User: A tryptophan sits among isoleucines on a helix of my target, a DUF1854 domain-containing protein from a Thermoprotei archaeon. What does this site want from a minibinder?

Target: MSQNRNKIIESIGKWIKNIRLLNPKNVKIYEAYIDTINVEINGRFYYNVKPRRPFPYTHPEYIIFYTEDDKEIGILSNYRKLDRKSKKLLEKVLNIIYYIPKIKRIIKLDTTKSKYEWRIETDRGEIQIYTWSRCTRWLPNGKLLIYDVDGNVYMIENLRSLDSKSKAYLDIVA

Starting binder: MTAEEYVLELIEQLKDYGAATFLVALETKIKRAAKESDDKELSKELIEIAFDIEQALDEFIKENEQ

Modelled complex:
């Protein structure tokens, strides 16, 4: 068993040593769109590049860049080492791709129909969403995810900080 | 099927990916297989392999980071 695991690690070693680790000093992001960037890497220009977090929870600083046609360009081990302009543009795109709106309070929850109707205040404004009756998932550390019928995700970061009306609504679904 | 057999089969399916993408996809599929398996010993072994893969990547990055 441990010898077989050693064979697996040795077998993947050729992929590991072929990883294209990008030097942040040679990466210049000059334009950002909703979910893509235009970037110069080692003097070569790439258009509509797709940045992705391979490990969004454990290593949010790791970023893989993909071409428009989904070819791997390389990996940044820490995007925070990019120059100030490039970092700002990349963070803008990553915030859009990986953003989960944060619920500040539940204004109204109507459970009288098959789809539950919610009016919620988030850090990006007041919105109306619809959920099934089973729509929550607890995270470690006590945070709560809410899934709408379309698969969009919303987060309650600290249940104890919610107003009493919001807590009462949550007792219905959590 | 053994954990090694699962992982070797996945390696064959993913061999045409770029190097970083291959490792991420491999780890992701191994973790999914572990979660879906009813065999607790297999699940444990798959999770340990997935951890070893991420550790190997982290060590490479630390050694080559500028």
């Amino acid at each position: 068993m441990s010898q077989n695991r050693n064979k697996i690690i040795e077998s993947i070693g050729k992929w590991i040593k072929n990883i294209r680790l990008l030097n942040p000093k040679n990466v210049k992001i000059y334009e950002a769109y909703i979910d893509t960037i235009n970037v110069e890497i080692n003097g070569r220009f790439y258009y509509n590049v797709k940045p992705r977090r391979p490990f969004p929870y454990t290593h949010p600083e790791y970023i893989i860049f993909y071409t428009e046609d989904d070819k791997e360009i390389g990996i940044l081990s820490n995007y925070r080492k990019l120059d100030r302009k490039s970092k700002k543009l990349l963070e803008k795109v990553l915030n859009i791709i990986y953003y989960i709106p944060k619920i500040k309070r539940i204004i109204k929850l109507d459970t009288t129909k098959s789809k539950y109707e919610w009016r919620i205040e988030t850090d990006r404004g007041e919105i109306q969403i619809y959920t099934w009756s089973r729509c929550t998932r607890w995270l470690p550390n006590g945070k709560l995810l809410i899934y709408d019928v379309d698969g969009n995700v919303y987060m309650i970061e600290n249940l104890r900080s919610l107003d009493s009306k919001s807590k009462a609504y949550l007792d219905i679904v959590a | 099927m053994t954990a090694e057999e699962y992982v070797l089969e996945l390696i064959e399916q993913l061999k045409d990916y770029g190097a970083a993408t291959f490792l991420v996809a491999l780890e992701t599929k191994i973790k999914r297989a572990a979660k879906e398996s009813d065999d607790k010993e297999l699940s444990k072994e798959l999770i340990e392999i997935a951890f070893d893969i991420e550790q190997a990547l982290d060590e490479f990055i630390k050694e080559n980071e500028q």

Model: The binder's three helices cover that tryptophan, target Trp15, along with Ile8, Ile12, Ile16 and Ile19, and reach target Phe55 and Glu72. All structures and binding changes here are computed by a prediction model, not measured. Each variant is compared with the parent sequence, the best design so far, and only improvements carry forward.

User: What does Ala19Arg + Glu54Asp do to the binder?

Model: The modelled interaction gets weaker. Binder Arg19, in the second helix, loses alanine's contact with target Trp15. In the third helix, the shorter Asp54 still hydrogen-bonds to target Thr58 but no longer reaches Phe55. Losing either aromatic contact could matter.

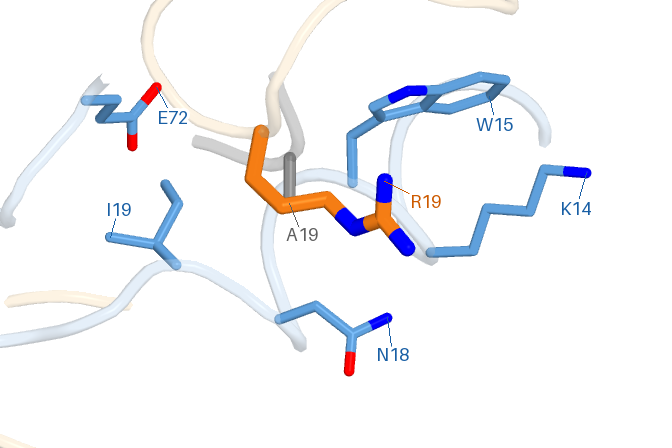
Ala19Arg, old side chain gray and new orange, with target Trp15, Asn18 and Ile19 in blue. Dashes in these pictures mark polar contacts in a single prediction; only those that persist from model to model count as bonds in the text.

User: And Phe22Tyr + Glu54Leu?

Model: This pair is predicted to diminish binding. Binder Phe22 touches target Ile12 and Trp15, whereas tyrosine keeps only Trp15. Binder Leu54 lies against target Phe55 and His59 but forfeits the hydrogen bond to Thr58.

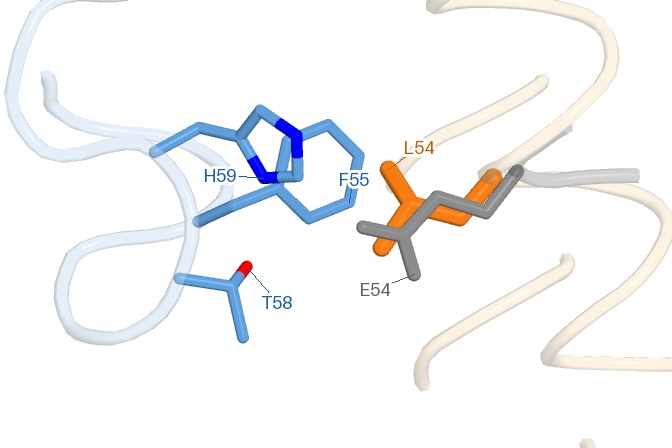
Glu54Leu with target Phe55, Thr58 and His59.

User: Ala19Leu + Phe22Lys?

Model: The variant is less likely to bind, by the model. Binder Leu19 retains alanine's partners, while Lys22, like tyrosine, loses target Ile12. A more polar side chain in this hydrophobic patch is a plausible cause.

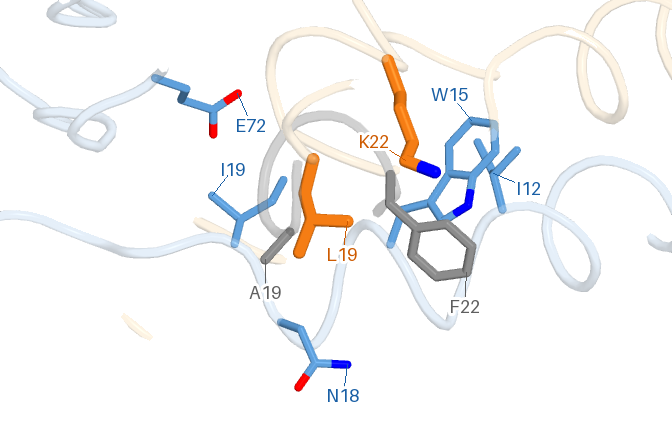
Ala19Leu + Phe22Lys with target Ile12, Trp15 and Ile19.

User: Glu45Asp + Ile53Thr?

Model: Predicted binding stays about level, so the parent sequence stands. Binder position 45 has no steady target contact either way. Threonine, beta-branched like isoleucine, still meets target Ile12, although binder Phe22 and Leu23 lose it.

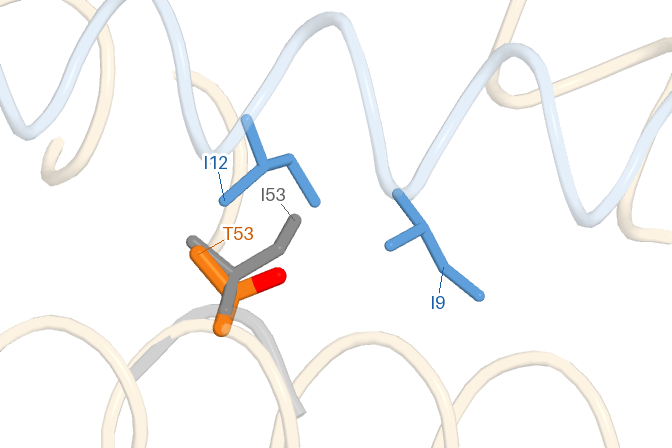
Ile53Thr with target Ile9 and Ile12.

User: How does Ala20His + Phe60Tyr fare?

Model: The modelled interaction gets much weaker. Binder Ala20 rests on target Ile64, its backbone hydrogen-bonded to Glu72. Histidine adds target Ile19, Pro54 and Ile75, while binder Tyr60 adds target Lys17. Extra contacts don't explain the drop, though histidine may crowd a tight space.

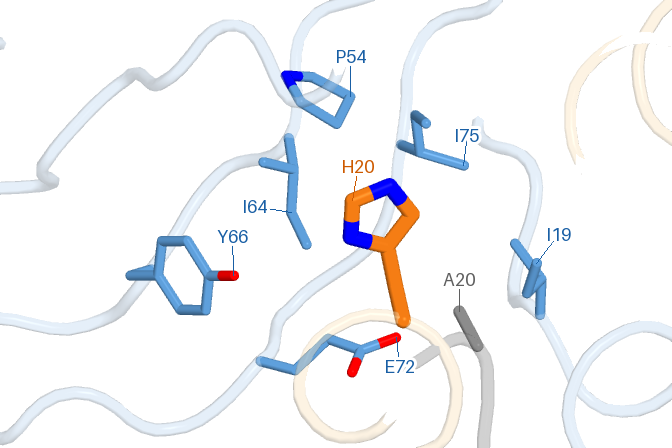
Ala20His with target Pro54, Ile64, Glu72 and Ile75.

User: Glu45Gln + Ile53Leu?

Model: By the model, binding becomes less likely. Binder Gln45 only grazes target Arg5, and Leu53 keeps target Ile12, while binder Leu23 loses target Ile19. The contacts offer no clear cause, but leucine's different branching may disturb nearby packing.

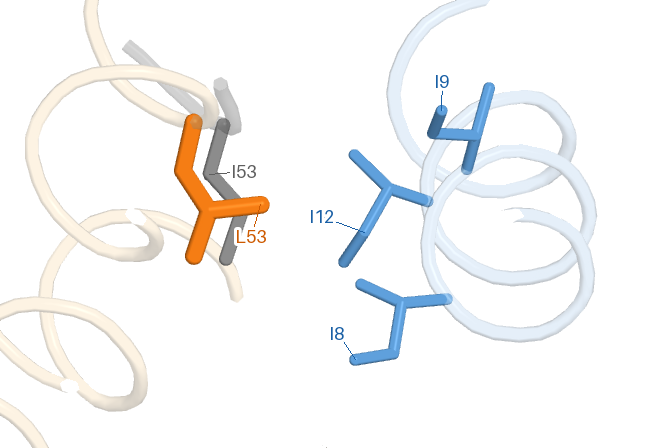
Ile53Leu with target Ile8, Ile9 and Ile12.

User: Leu8Glu + Asp58Ala?

Model: Together they are predicted to boost binding, and both enter the parent sequence. Binder position 8, in the first helix, has no lasting target contact before or after. Binder Ala58 gives up hydrogen bonds to target His59 and Tyr62, and its neighbour Leu57 gains target Ile19. Perhaps those bonds don't repay stripping water from aspartate, but neither mutation is tested alone.

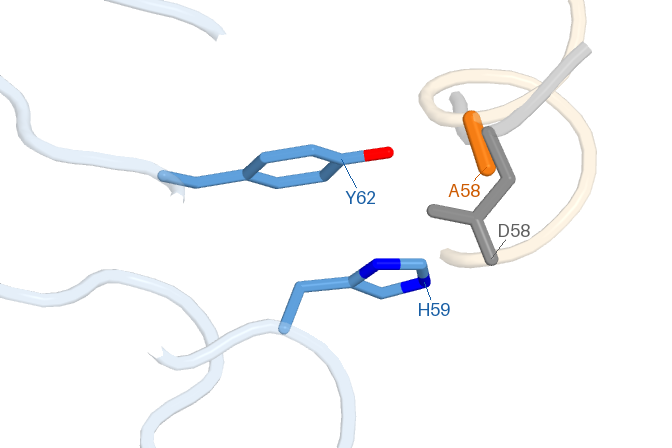
Asp58Ala with target His59 and Tyr62.

User: Phe22Tyr + Leu26Lys?

Model: This variant is far less likely to bind, by the model. Binder Tyr22 again loses target Ile12, and binder Ile11 loses target Trp15. Binder Lys26 presses against target Ile12, which leucine only brushes, probably bringing charge into a nonpolar region.

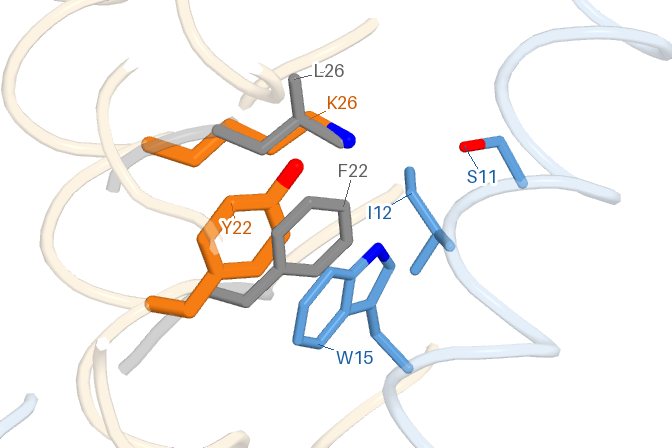
Phe22Tyr + Leu26Lys with target Ser11, Ile12 and Trp15.

User: Leu23Ile + Glu27Asp?

Model: The modelled interaction gets stronger, making this the parent sequence. Binder Ile23 keeps target Ile12 and Ile16 but releases Ile19, and binder Asp27 stays on target Phe55. Binder Ala20 trades target Ile64 for Ile19 and Ile75, suggesting that the second helix settles differently.

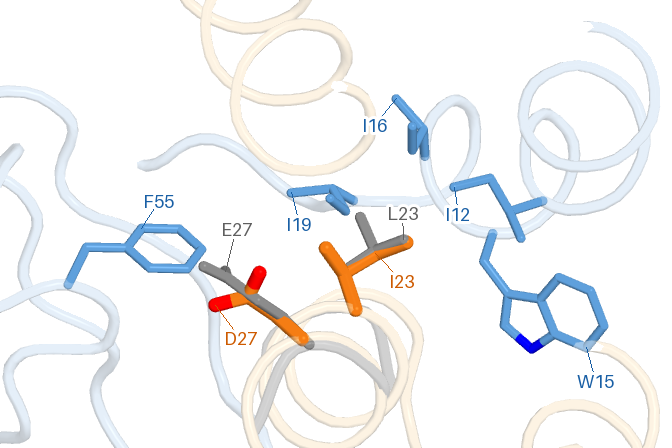
Leu23Ile + Glu27Asp with target Ile12, Ile16, Ile19 and Phe55.

User: What about Ile23Val + Asp52Lys?

Model: Predicted binding hardly changes, and neither is kept. The smaller binder Val23 loses target Ile12. Binder Lys52 loses the salt bridge to target Arg5, but binder Glu4 forms one, possibly compensating.

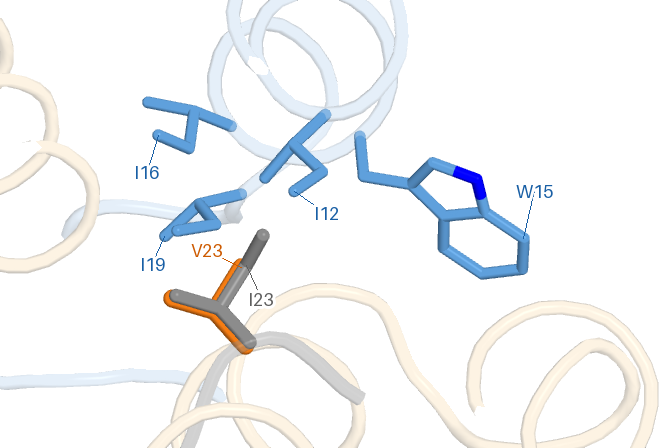
Ile23Val with target Ile12 and Ile16.

User: Ala20Lys + Ile23Trp?

Model: They are predicted to diminish binding sharply. The model cannot place this binder reliably, so its contacts are unknown. Both original side chains nestle against target isoleucines, where much larger ones probably don't fit.

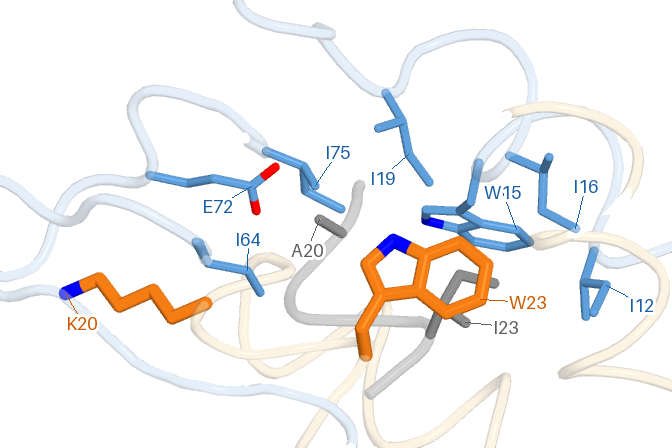
Ala20Lys + Ile23Trp laid onto the parent sequence's pose, with target Ile12, Ile16, Ile19 and Ile75.

User: Tyr17Trp + Ile53Tyr?

Model: The modelled interaction weakens. Binder loop position 17 only skims target Trp15 either way. Binder Tyr53 keeps target Ile12, but binder Ile11, Phe22 and Ile23 all lose it, as though the ring displaces them.

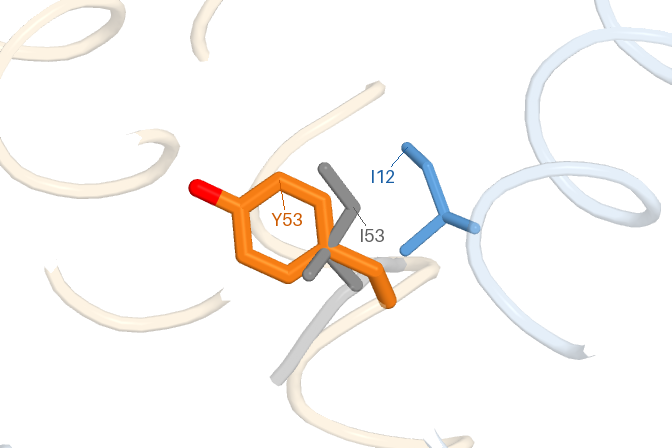
Ile53Tyr with target Ile12, the old binder laid onto the new pose.

User: Leu26Tyr + Gln66His?

Model: The model rates this variant less likely to bind. Binder Tyr26 meets target Ile12 more fully, and the terminal residue's faint contact moves from target Asn23 to Lys81. Binder Lys15 loses its packing against target Trp15, and binder Glu54 its hydrogen bond to target Thr58, which may outweigh the added contact.

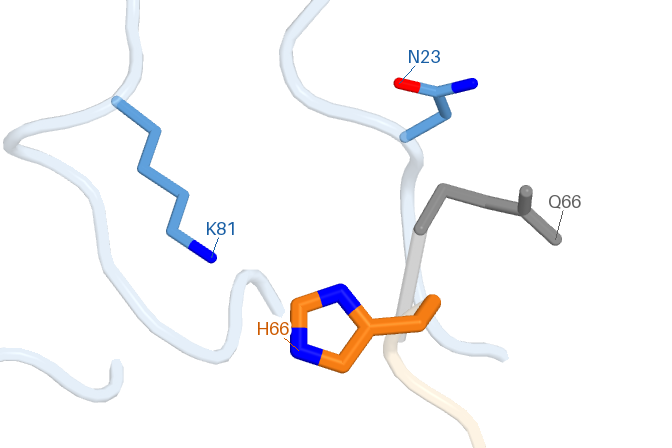
Gln66His with target Asn23 and Lys81.

User: Tyr17Leu + Ala19Asn?

Model: This pair is predicted to boost binding and joins the parent sequence. Binder Leu17 makes no lasting contact with the target. Binder Asn19 preserves alanine's packing against target Trp15, Asn18 and Ile19, hydrogen-bonds to the Asn18 backbone and gains a backbone hydrogen bond with Glu72. Those bonds plausibly help, though leucine may contribute.

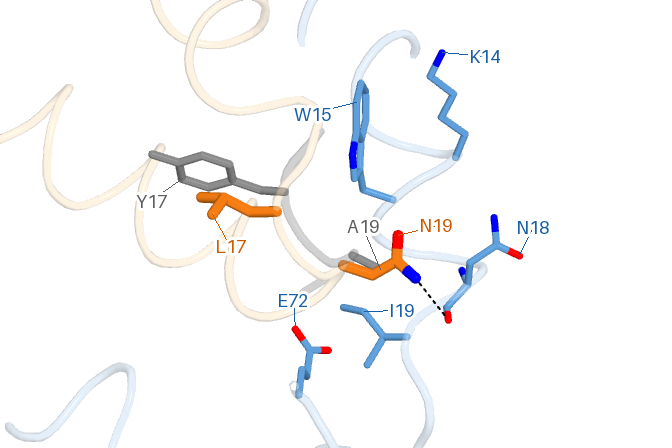
Tyr17Leu + Ala19Asn with target Trp15, Asn18, Ile19 and Glu72.

User: Ile47Trp + Glu65Ala?

Model: The modelled interaction is about the same, so the parent sequence stays. Binder Trp47 newly reaches target Arg137, while binder Ala65 drops a hydrogen bond to target Ser77. The effects may cancel, or both be small.

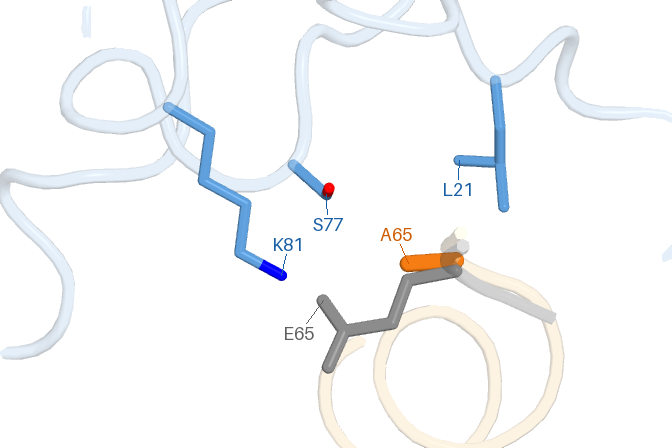
Glu65Ala with target Leu21, Ser77 and Lys81.

User: Phe51Asp + Ile53Val?

Model: Predicted binding holds roughly steady, and neither carries forward. Binder Asp51 gains a salt bridge to target Arg137, while the shorter Val53 keeps target Ile12 but loses Ile9.

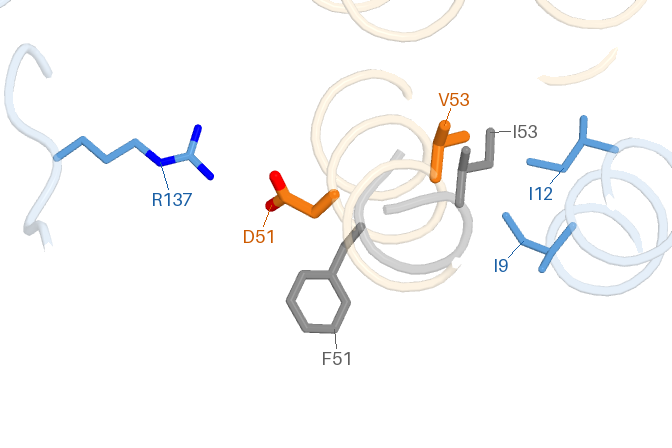
Phe51Asp + Ile53Val with target Ile9, Ile12 and Arg137.

User: Which design is best overall?

Model: The one carrying Leu8Glu + Tyr17Leu + Ala19Asn + Leu23Ile + Glu27Asp + Asp58Ala. Its modelled interaction is far stronger than the starting binder's, with a confidently predicted interface.

Final binder: MTAEEYVEELIEQLKDLGNATFIVALDTKIKRAAKESDDKELSKELIEIAFDIEQALAEFIKENEQ

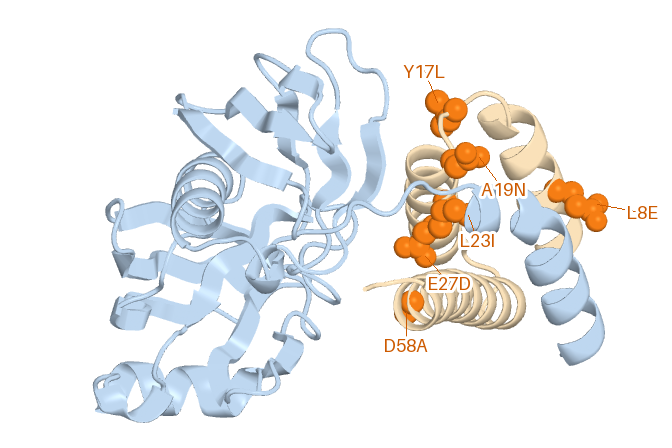
The final complex, target pale blue and binder pale orange, with mutated side chains as orange spheres.

User: So what does this target want?

Model: The predictions favor covering the target's Ile12, Trp15 and Ile16 with hydrophobic binder residues: Ile11, Phe22, Ile23, Phe60 and a beta-branched side chain at 53. Around them, they favor a small Ala20, a hydrogen-bonding Asn19, Ala58, and a Glu54 long enough to span target Phe55 and Thr58. They disfavor bulk at binder positions 20, 23 and 53, and lysine or tyrosine at 22 and 26. Because mutations come in pairs, each single-position preference remains an inference.